Interviewer: The target is the lichenan-specific phosphotransferase enzyme IIB component from Bacillota: MIKIMLACSAGMSTSLLVTKMQEAAKEKGVECEIWAISEVNLQSEIEKCDVLLLGPQVRYILSKAKDLAAPHGIPVEVINMMDYGRCNGKAVLERALELKK

The starting binder is a nanobody: QVQLVEYGGGSVQAGGYLRLSCVASGSSLIFFFMGWYRQAPGKERELVASILTDGDSDYADSVKGRFTISRDNAKNTVYLQMNSLKPEDTAVYYCAAIADSDPEYRYWGQGTQVTVSS

The two are predicted to dock like this:
């Protein structure tokens, strides 16, 4: 089971994106735990995930997020803007799975 | 809640240009990921351009190099400059606002028609 955490400022669009990613995981037959947090909670939540994805609107924290994630070997990436705007859960999920391998 | 109104649609010949405007009221656009979408008859609505509050932008491959999205946060407005228009660009164009802090809805304008004749 792969644990994928999304970080955003408050989460509405990210919560819908989480739902779409969960749907794609079911279709692919992949066991994933997928959830979103507010970026203000990143330090306390970072150890709970295997992959960290940042919403495009919080891209400015990428350097800090990588520093927090590095001791735990957690890859960090900003979600592609077009995938985000399309709410393309399949593409975002596939990228997260690629990052973990 | 935010209300979005699109302006600037119309009919042009292939190779022409149009500039669309999306004017917001009810809330400031600084809190939103903004996008221009389009929907041709019988097709699904597709994202063509997106822009963040800081001006960083991205485009669908089909319009890259021809369309430019921009925003003026002081005027609460997002623009789409459409150059080198093709008949394939014929669609209703919609402005949309996506709020990271609003769990309810993606907000849409009513749309503006763009028709490109050959």
């Amino acid at each position: 089971m792969i644990k994928i955490m999304l970080a955003c400022s408050a989460g509405m669009s990210t919560s819908l994106l989480v739902t779409k990613m969960q749907e794609a995981a079911k279709e692919k037959g992949v066991e994933c735990e997928i959830w979103a947090i507010s970026e203000v909670n990143l330090q306390s939540e970072i150890e709970k995930c295997d992959v960290l994805l940042l919403g495009p609107q919080v891209r400015y924290i990428l350097s800090k997020a990588k520093d927090l994630a590095a001791p735990h070997g957690i890859p960090v990436e900003v979600i592609n803007m077009m995938d985000y705007g399309r709410c393309n859960g399949k593409a975002v999920l596939e990228r997260a799975l690629e990052l973990k391998k | 809640q935010v209300q979005l109104v699109e302006y600037g649609g119309g009919s042009v010949q292939a190779g022409g240009y149009l500039r669309l405007s999306c004017v917001a009221s009810g809330s400031s656009l600084i809190f939103f990921f903004m996008g221009w979408y389009r929907q041709a008859p019988g097709k699904e609505r597709e994202l063509v351009a997106s822009i963040l509050t800081d001006g960083d932008s991205d485009y669908a491959d089909s319009v890259k190099g021809r369309f430019t999205i921009s925003r003026d946060n002081a005027k609460n407005t997002v623009y789409l400059q459409m150059n080198s228009l093709k008949p394939e660009d014929t669609a209703v164009y919609y402005c949309a606002a996506i709020a990271d802090s609003d769990p309810e809805y993606r907000y849409w304008g009513q749309g503006t028609q763009v028709t490109v004749s050959s």

Where does it sit?

Designer: Numbering sequentially along each chain, it covers the target's helical Met81, Met82, Tyr84, Gly85 and Arg86, plus loop residues Ser9, Pro56, Gln57 and Arg59. All three binder CDR loops take part, along with framework residues. Every structure and outcome here is a computed estimate, not a measurement.

Interviewer: What comes of phenylalanine in place of Leu52 and glycine in place of Asp54, in the binder's CDR2?

Designer: The design ranks far worse than the start, our reference, and has no reliable pose. Leu52 rests against target Pro56, Arg59 and Met81, while Asp54 forms a salt bridge with that arginine. Either added bulk or lost charge could be responsible.

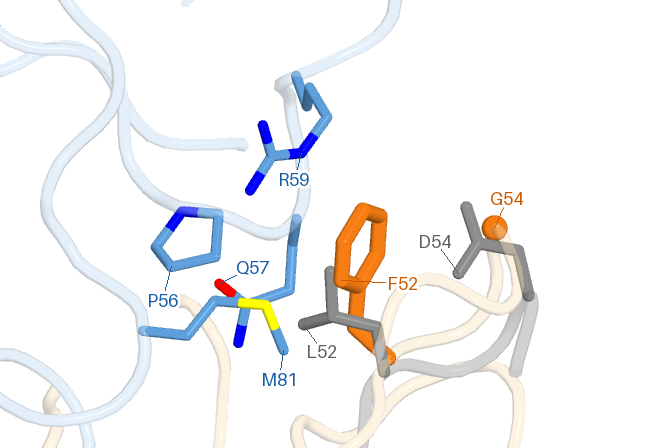
Phe52 and Gly54 near target Pro56, Gln57, Arg59 and Met81, with old side chains gray, new ones orange and target residues blue. These views use one predicted model apiece and draw its polar contacts as dashes; only those that persist from model to model count as bonds in the text.

Interviewer: And aspartate in place of Ser57, in the same loop?

Designer: It ranks about level, so the reference stands. Both residues only graze target Met81, and the charge gains no partner.

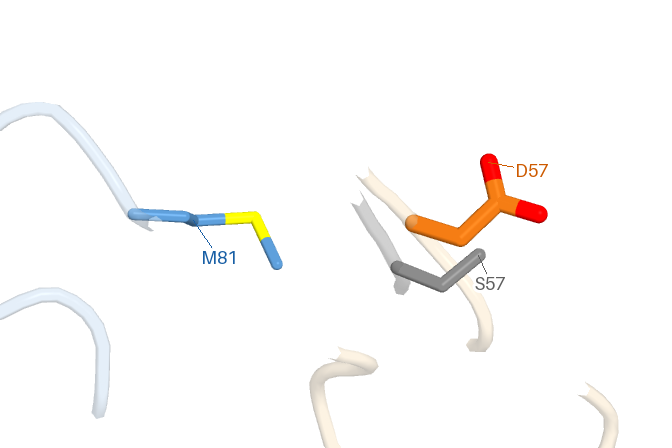
Aspartate in place of Ser57, beside target Met81.

Interviewer: What about tyrosine in place of Ile98, in CDR3?

Designer: That ranks worse. Isoleucine brushes target Gln57, Tyr84 and Gly85, whereas tyrosine hydrogen-bonds to the Gly85 backbone. The ring may fit too awkwardly for that bond to pay off.

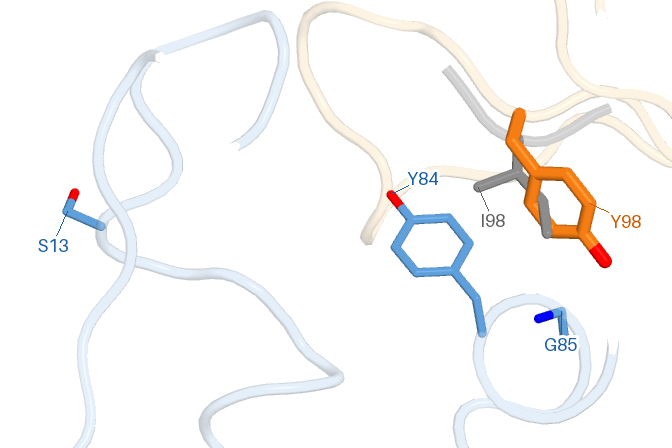
Tyrosine in place of Ile98, near target Tyr84 and Gly85.

Interviewer: Tyrosine in place of Asp100, also in CDR3?

Designer: The design ranks worse, with an uncertain pose. Aspartate hydrogen-bonds to target Ser9, including its backbone, and lies against Gln57. This polar spot may be too tight for a ring.

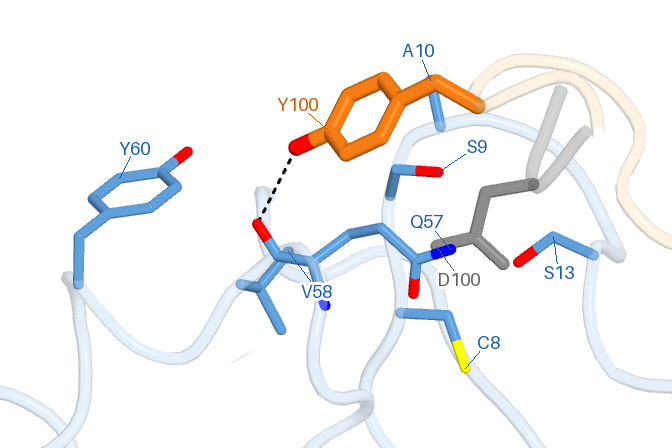
Tyrosine in place of Asp100, near target Ser9, Ala10 and Gln57.

Interviewer: Suppose it's leucine in place of Asp100, with aspartate in place of Glu104?

Designer: Far worse, and no dependable pose emerges. Leucine's side chain cannot make hydrogen bonds to target Ser9. Glu104 has no stable target contact in the reference, but shortening it may matter too.

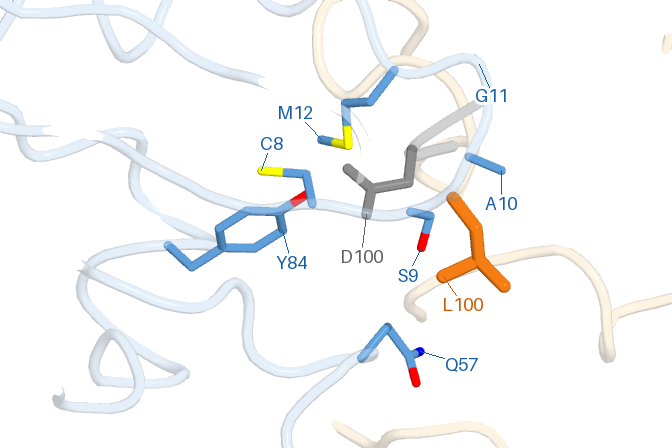
Leucine in place of Asp100, near target Ser9, Ala10 and Gln57.

Interviewer: How does threonine in place of Ser28, in CDR1, fare?

Designer: It ranks better and becomes the reference. Neither residue holds a contact with the target, but the pose shifts. Binder Phe32 now meets target Gln57 and Tyr84, binder Ser50 meets target Met81, and binder Phe33 leaves Met81 and Tyr84. The branched side chain may act indirectly, through loop shape.

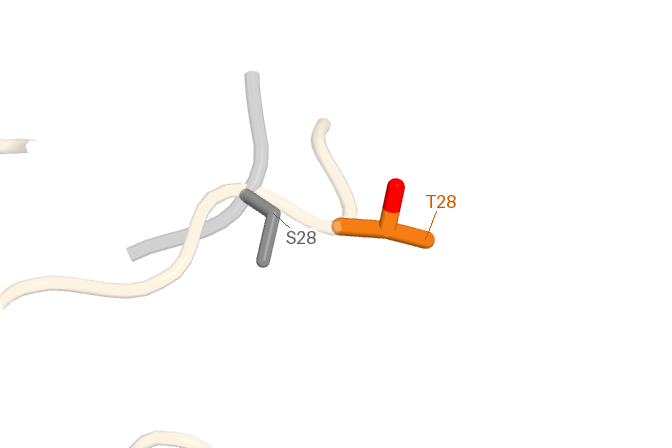
Threonine in place of Ser28, with no target residue close enough to draw.

Interviewer: Arginine in place of Phe33, in CDR1, with phenylalanine in place of Arg106, in CDR3?

Designer: This pair ranks far worse, leaving the pose unresolved. Phe33 lies against target Gly85, and Arg106 hydrogen-bonds to that glycine's backbone. The edits remove both a flat packing surface and a side-chain donor, so the blame can't be divided.

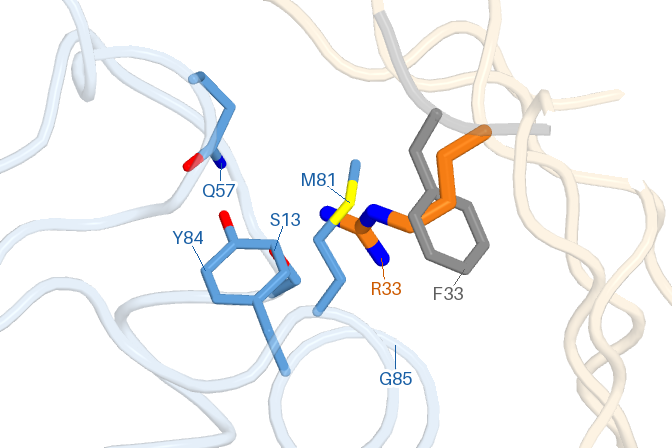
Arginine in place of Phe33, near target Met81, Tyr84 and Gly85.

Interviewer: What happens with tryptophan in place of both Ser50 and Leu52, in CDR2?

Designer: The design ranks far worse and finds no convincing pose. Both original residues already touch target Met81, so two large rings probably overcrowd it.

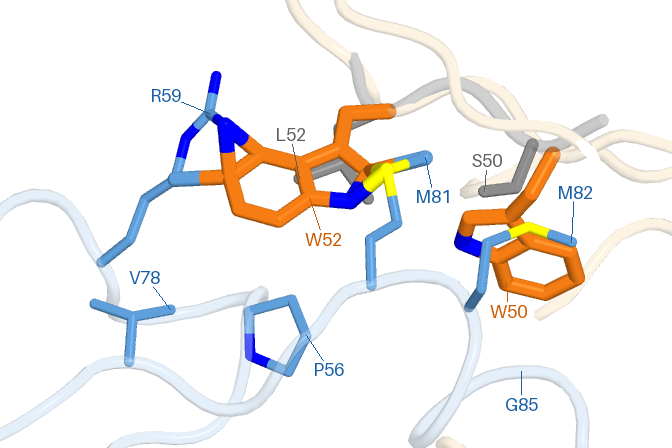
Tryptophans in place of Ser50 and Leu52, near target Pro56, Arg59, Met81 and Met82.

Interviewer: And serine in place of Asp58, further along CDR2?

Designer: It ranks far worse. Serine still touches target Met81 and Met82, as aspartate does, but binder Ser50 and Asp56 lose contact with Met81. Aspartate may help organize the loop, though its own contacts don't explain so large a drop.

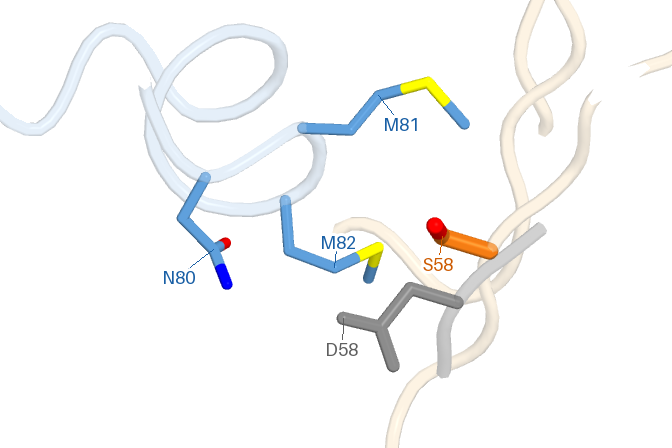
Serine in place of Asp58, near target Asn80, Met81 and Met82.

Interviewer: Aspartate in place of Thr53, in that same loop?

Designer: That ranks better and is carried forward. Threonine has no lasting target contact, while aspartate forms a salt bridge with target Arg59. Binder Asp56 gives up its own bridge to that arginine, so the gain may reflect better placement of the negative charge.

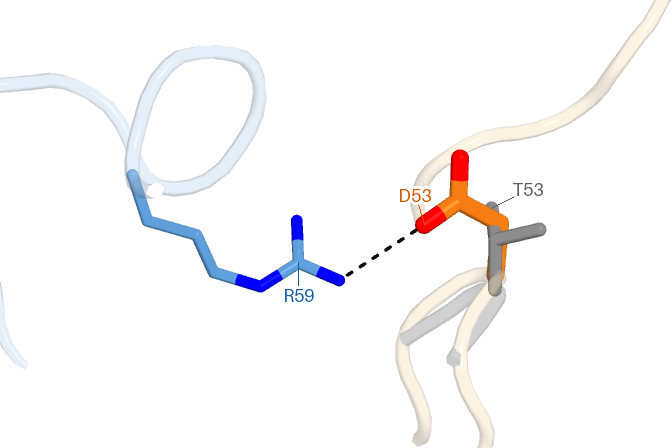
Aspartate in place of Thr53, beside target Arg59.

Interviewer: In CDR3, what of methionine in place of Ile98 and threonine in place of Asp100?

Designer: Together they rank better, giving a new reference. Flexible methionine settles against target Tyr84, which isoleucine only skims. Threonine keeps a hydrogen bond from its backbone to target Ser9 but drops aspartate's contacts with Gln57. Binder Pro103 gains contacts with target Ala10 and Gln57, and a backbone hydrogen bond to Tyr84. Neither edit can take sole credit.

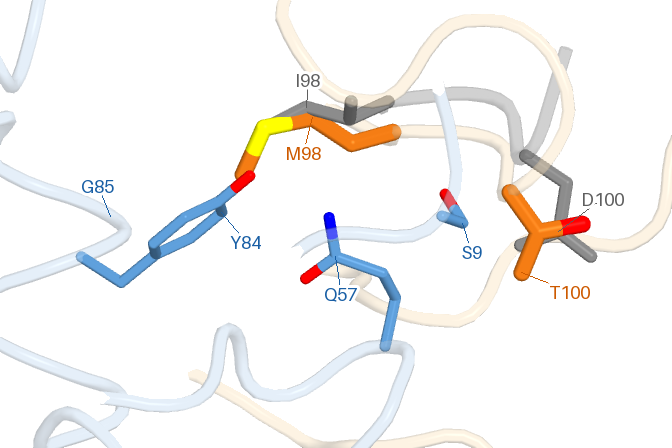
Met98 and Thr100 near target Ser9, Gln57, Tyr84 and Gly85.

Interviewer: Leucine in place of Phe32, in CDR1, with methionine in place of Asp58?

Designer: The result ranks far worse, without a trustworthy pose. Phe32 spans target Pro56, Gln57 and Tyr84, and Asp58 sits against target Met81 and Met82. Both replacements are hydrophobic, but that alone doesn't seem to preserve the fit.

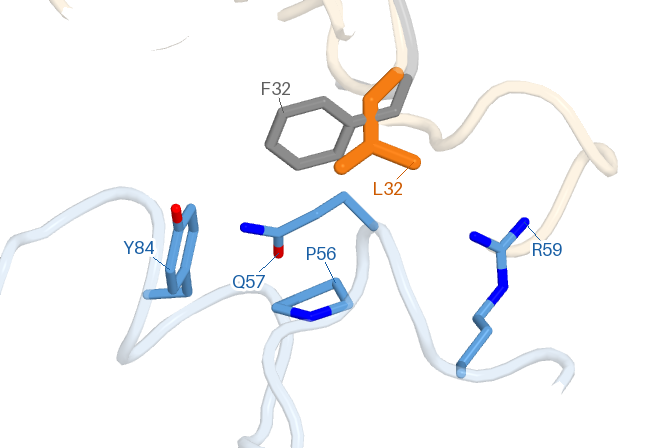
Leucine in place of Phe32, overlaid on the earlier pose, near target Pro56, Gln57 and Tyr84.

Interviewer: How about serine in place of Asp56, in CDR2?

Designer: The ranking is essentially unchanged, and aspartate stays. Contact with target Met81 becomes marginal. With its salt bridge already gone, Asp56 appears to contribute little.

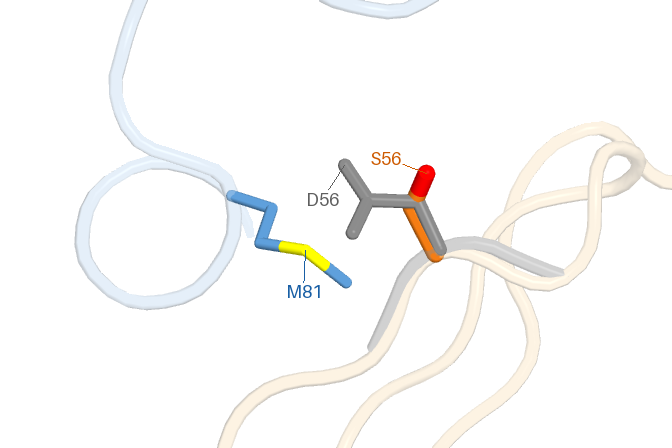
Serine in place of Asp56, beside target Met81.

Interviewer: Alanine in place of Ser50, together with lysine in place of Arg106?

Designer: This design ranks better and takes over as the reference. Serine by now only brushes target Met81 and Met82, while alanine nestles against Met81, plausibly a better nonpolar match. Lysine preserves arginine's hydrogen bond to the target's Gly85 backbone. Either edit could supply the gain.

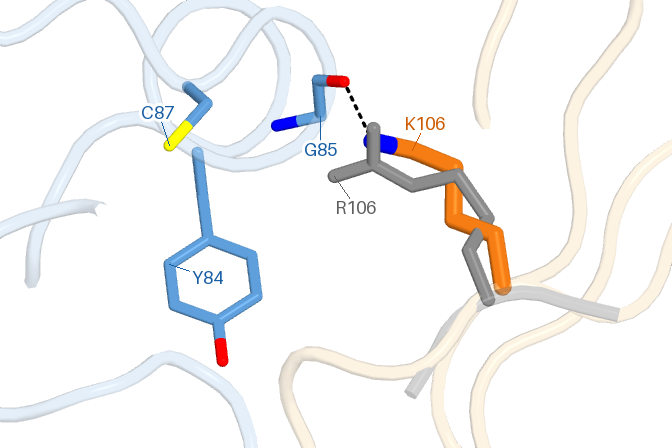
Lysine in place of Arg106, near target Tyr84, Gly85 and Cys87.

Interviewer: What does leucine in place of Phe32 do by itself?

Designer: It ranks far worse. Leucine keeps target Gln57 but loses Pro56 and Tyr84. Binder Phe33 returns to target Met81 and Tyr84, the salt bridge to target Arg59 passes from binder Asp53 back to Asp56, and binder Thr100 loses its bond to target Ser9. The broad ring seems to hold the wider arrangement together.

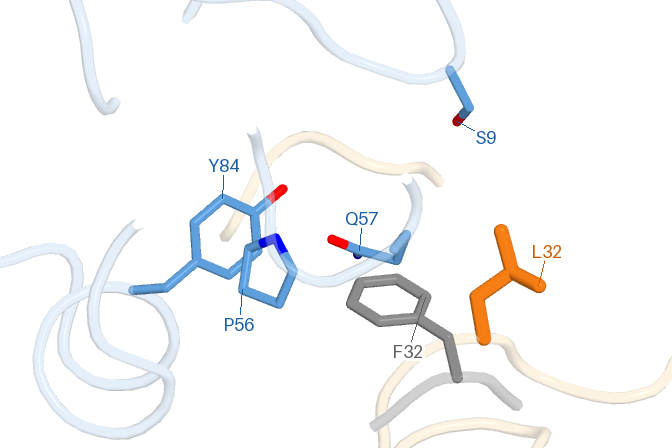
Leucine in place of Phe32, near target Ser9, Pro56, Gln57 and Tyr84.

Interviewer: And aspartate in place of Phe33?

Designer: That ranks far worse, with no settled pose. Target Gly85 has no side chain, so a ring can lie close against it. A charge there is probably costly to bury.

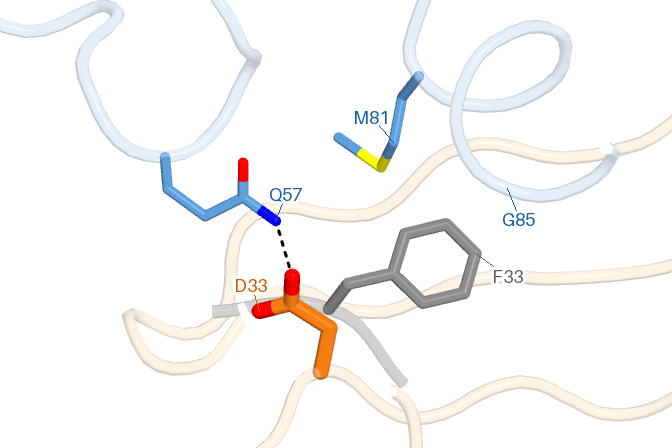
Aspartate in place of Phe33, near target Gln57, Met81 and Gly85.

Interviewer: What about neutral asparagine in place of Phe33?

Designer: It too ranks far worse, and the pose is again unreliable. Charge can't be the whole explanation, then. Losing the nonpolar ring over target Gly85 fits all three replacements here.

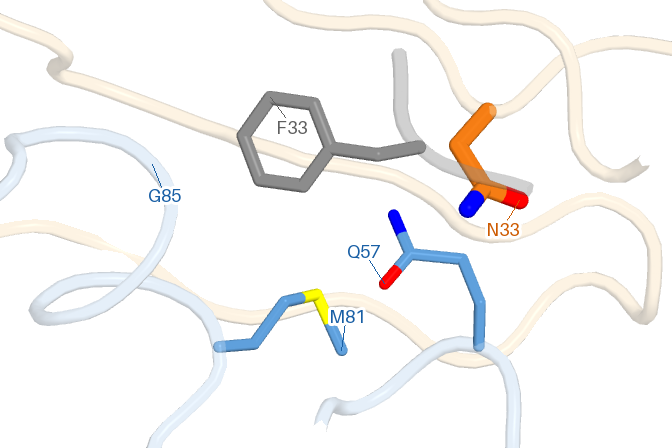
Asparagine in place of Phe33, near target Gln57, Met81 and Gly85.

Interviewer: Leucine in place of Ser101, in CDR3?

Designer: The design ranks far worse. Serine only grazes target Ala10, and leucine makes no consistent contact. Nearby, binder Pro103 loses its bond to target Tyr84, and binder Glu104 loses its hold on target Leu16 and Leu17. The larger residue may distort the loop.

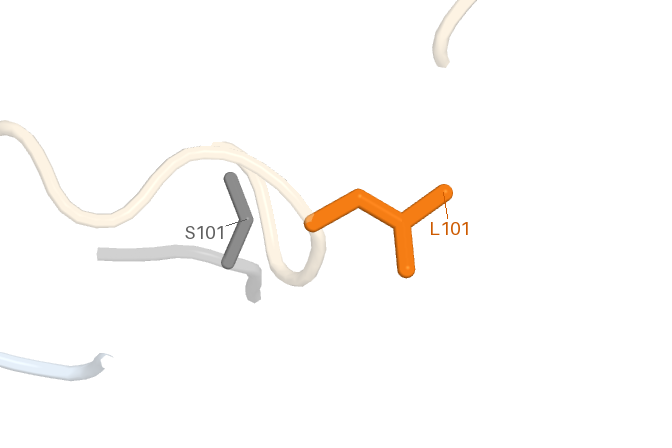
Leucine in place of Ser101, with no target residue close enough to draw.

Interviewer: And tyrosine in place of Phe32?

Designer: It ranks about the same, so phenylalanine stays. Tyrosine keeps the contacts with target Pro56, Gln57 and Tyr84 and adds a hydrogen bond to Tyr84. The ring appears to matter more than the hydroxyl.

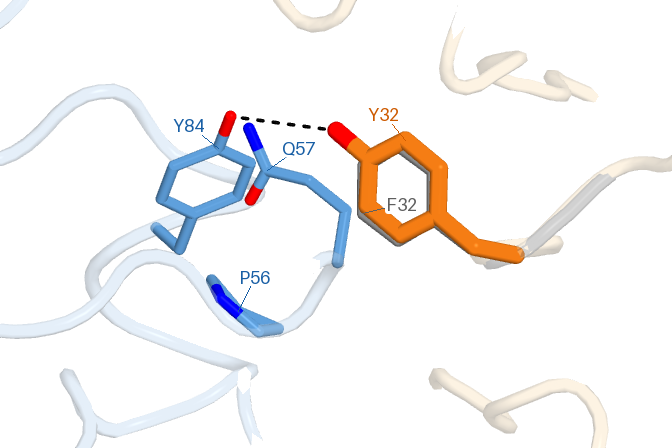
Tyrosine in place of Phe32, near target Pro56, Gln57 and Tyr84.

Interviewer: Which design comes out best overall?

Designer: The one carrying Thr28, Ala50, Asp53, Met98, Thr100 and Lys106. It ranks far better than the start, and its interface is confidently predicted.

Its sequence is: QVQLVEYGGGSVQAGGYLRLSCVASGSTLIFFFMGWYRQAPGKERELVAAILDDGDSDYADSVKGRFTISRDNAKNTVYLQMNSLKPEDTAVYYCAAMATSDPEYKYWGQGTQVTVSS

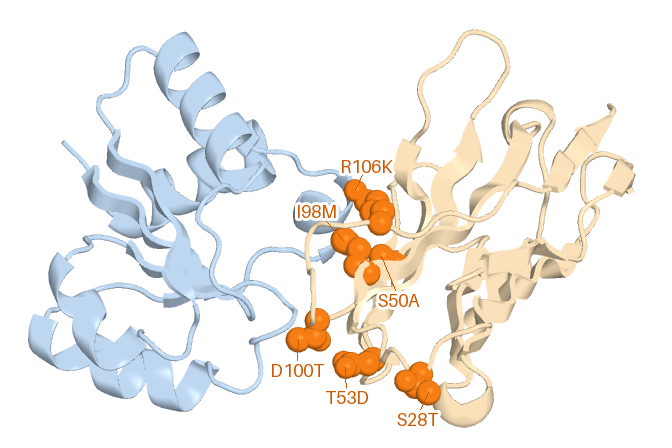
The final complex, with the target pale blue, the binder pale orange and side chains that differ from the start as orange spheres.

Interviewer: So what does this target want from a binder?

Designer: The predictions favor an aromatic ring at binder position 32, across target Pro56, Gln57 and Tyr84, and phenylalanine at 33, over target Gly85. That glycine's backbone also takes hydrogen bonds from binder Tyr37 and Lys106, with binder Leu47 packed alongside. Binder Ala50, Leu52 and Asp58 surround target Met81, and aspartates at 53 and 54 pair with target Arg59.

In CDR3, they favor flexible Met98 against target Tyr84 combined with small, polar Thr100 by target Ser9, and a loop that lets binder Pro103 reach target Tyr84 and binder Glu104 reach target Ser15, Leu16 and Leu17. Threonine at 28 seems to help indirectly.

They argue against leucine at 32, polar residues at 33, replacing Asp58, and extra bulk at 100, 101 or the 50 and 52 pair. An added hydrogen bond seems worth less than keeping the surrounding fit intact.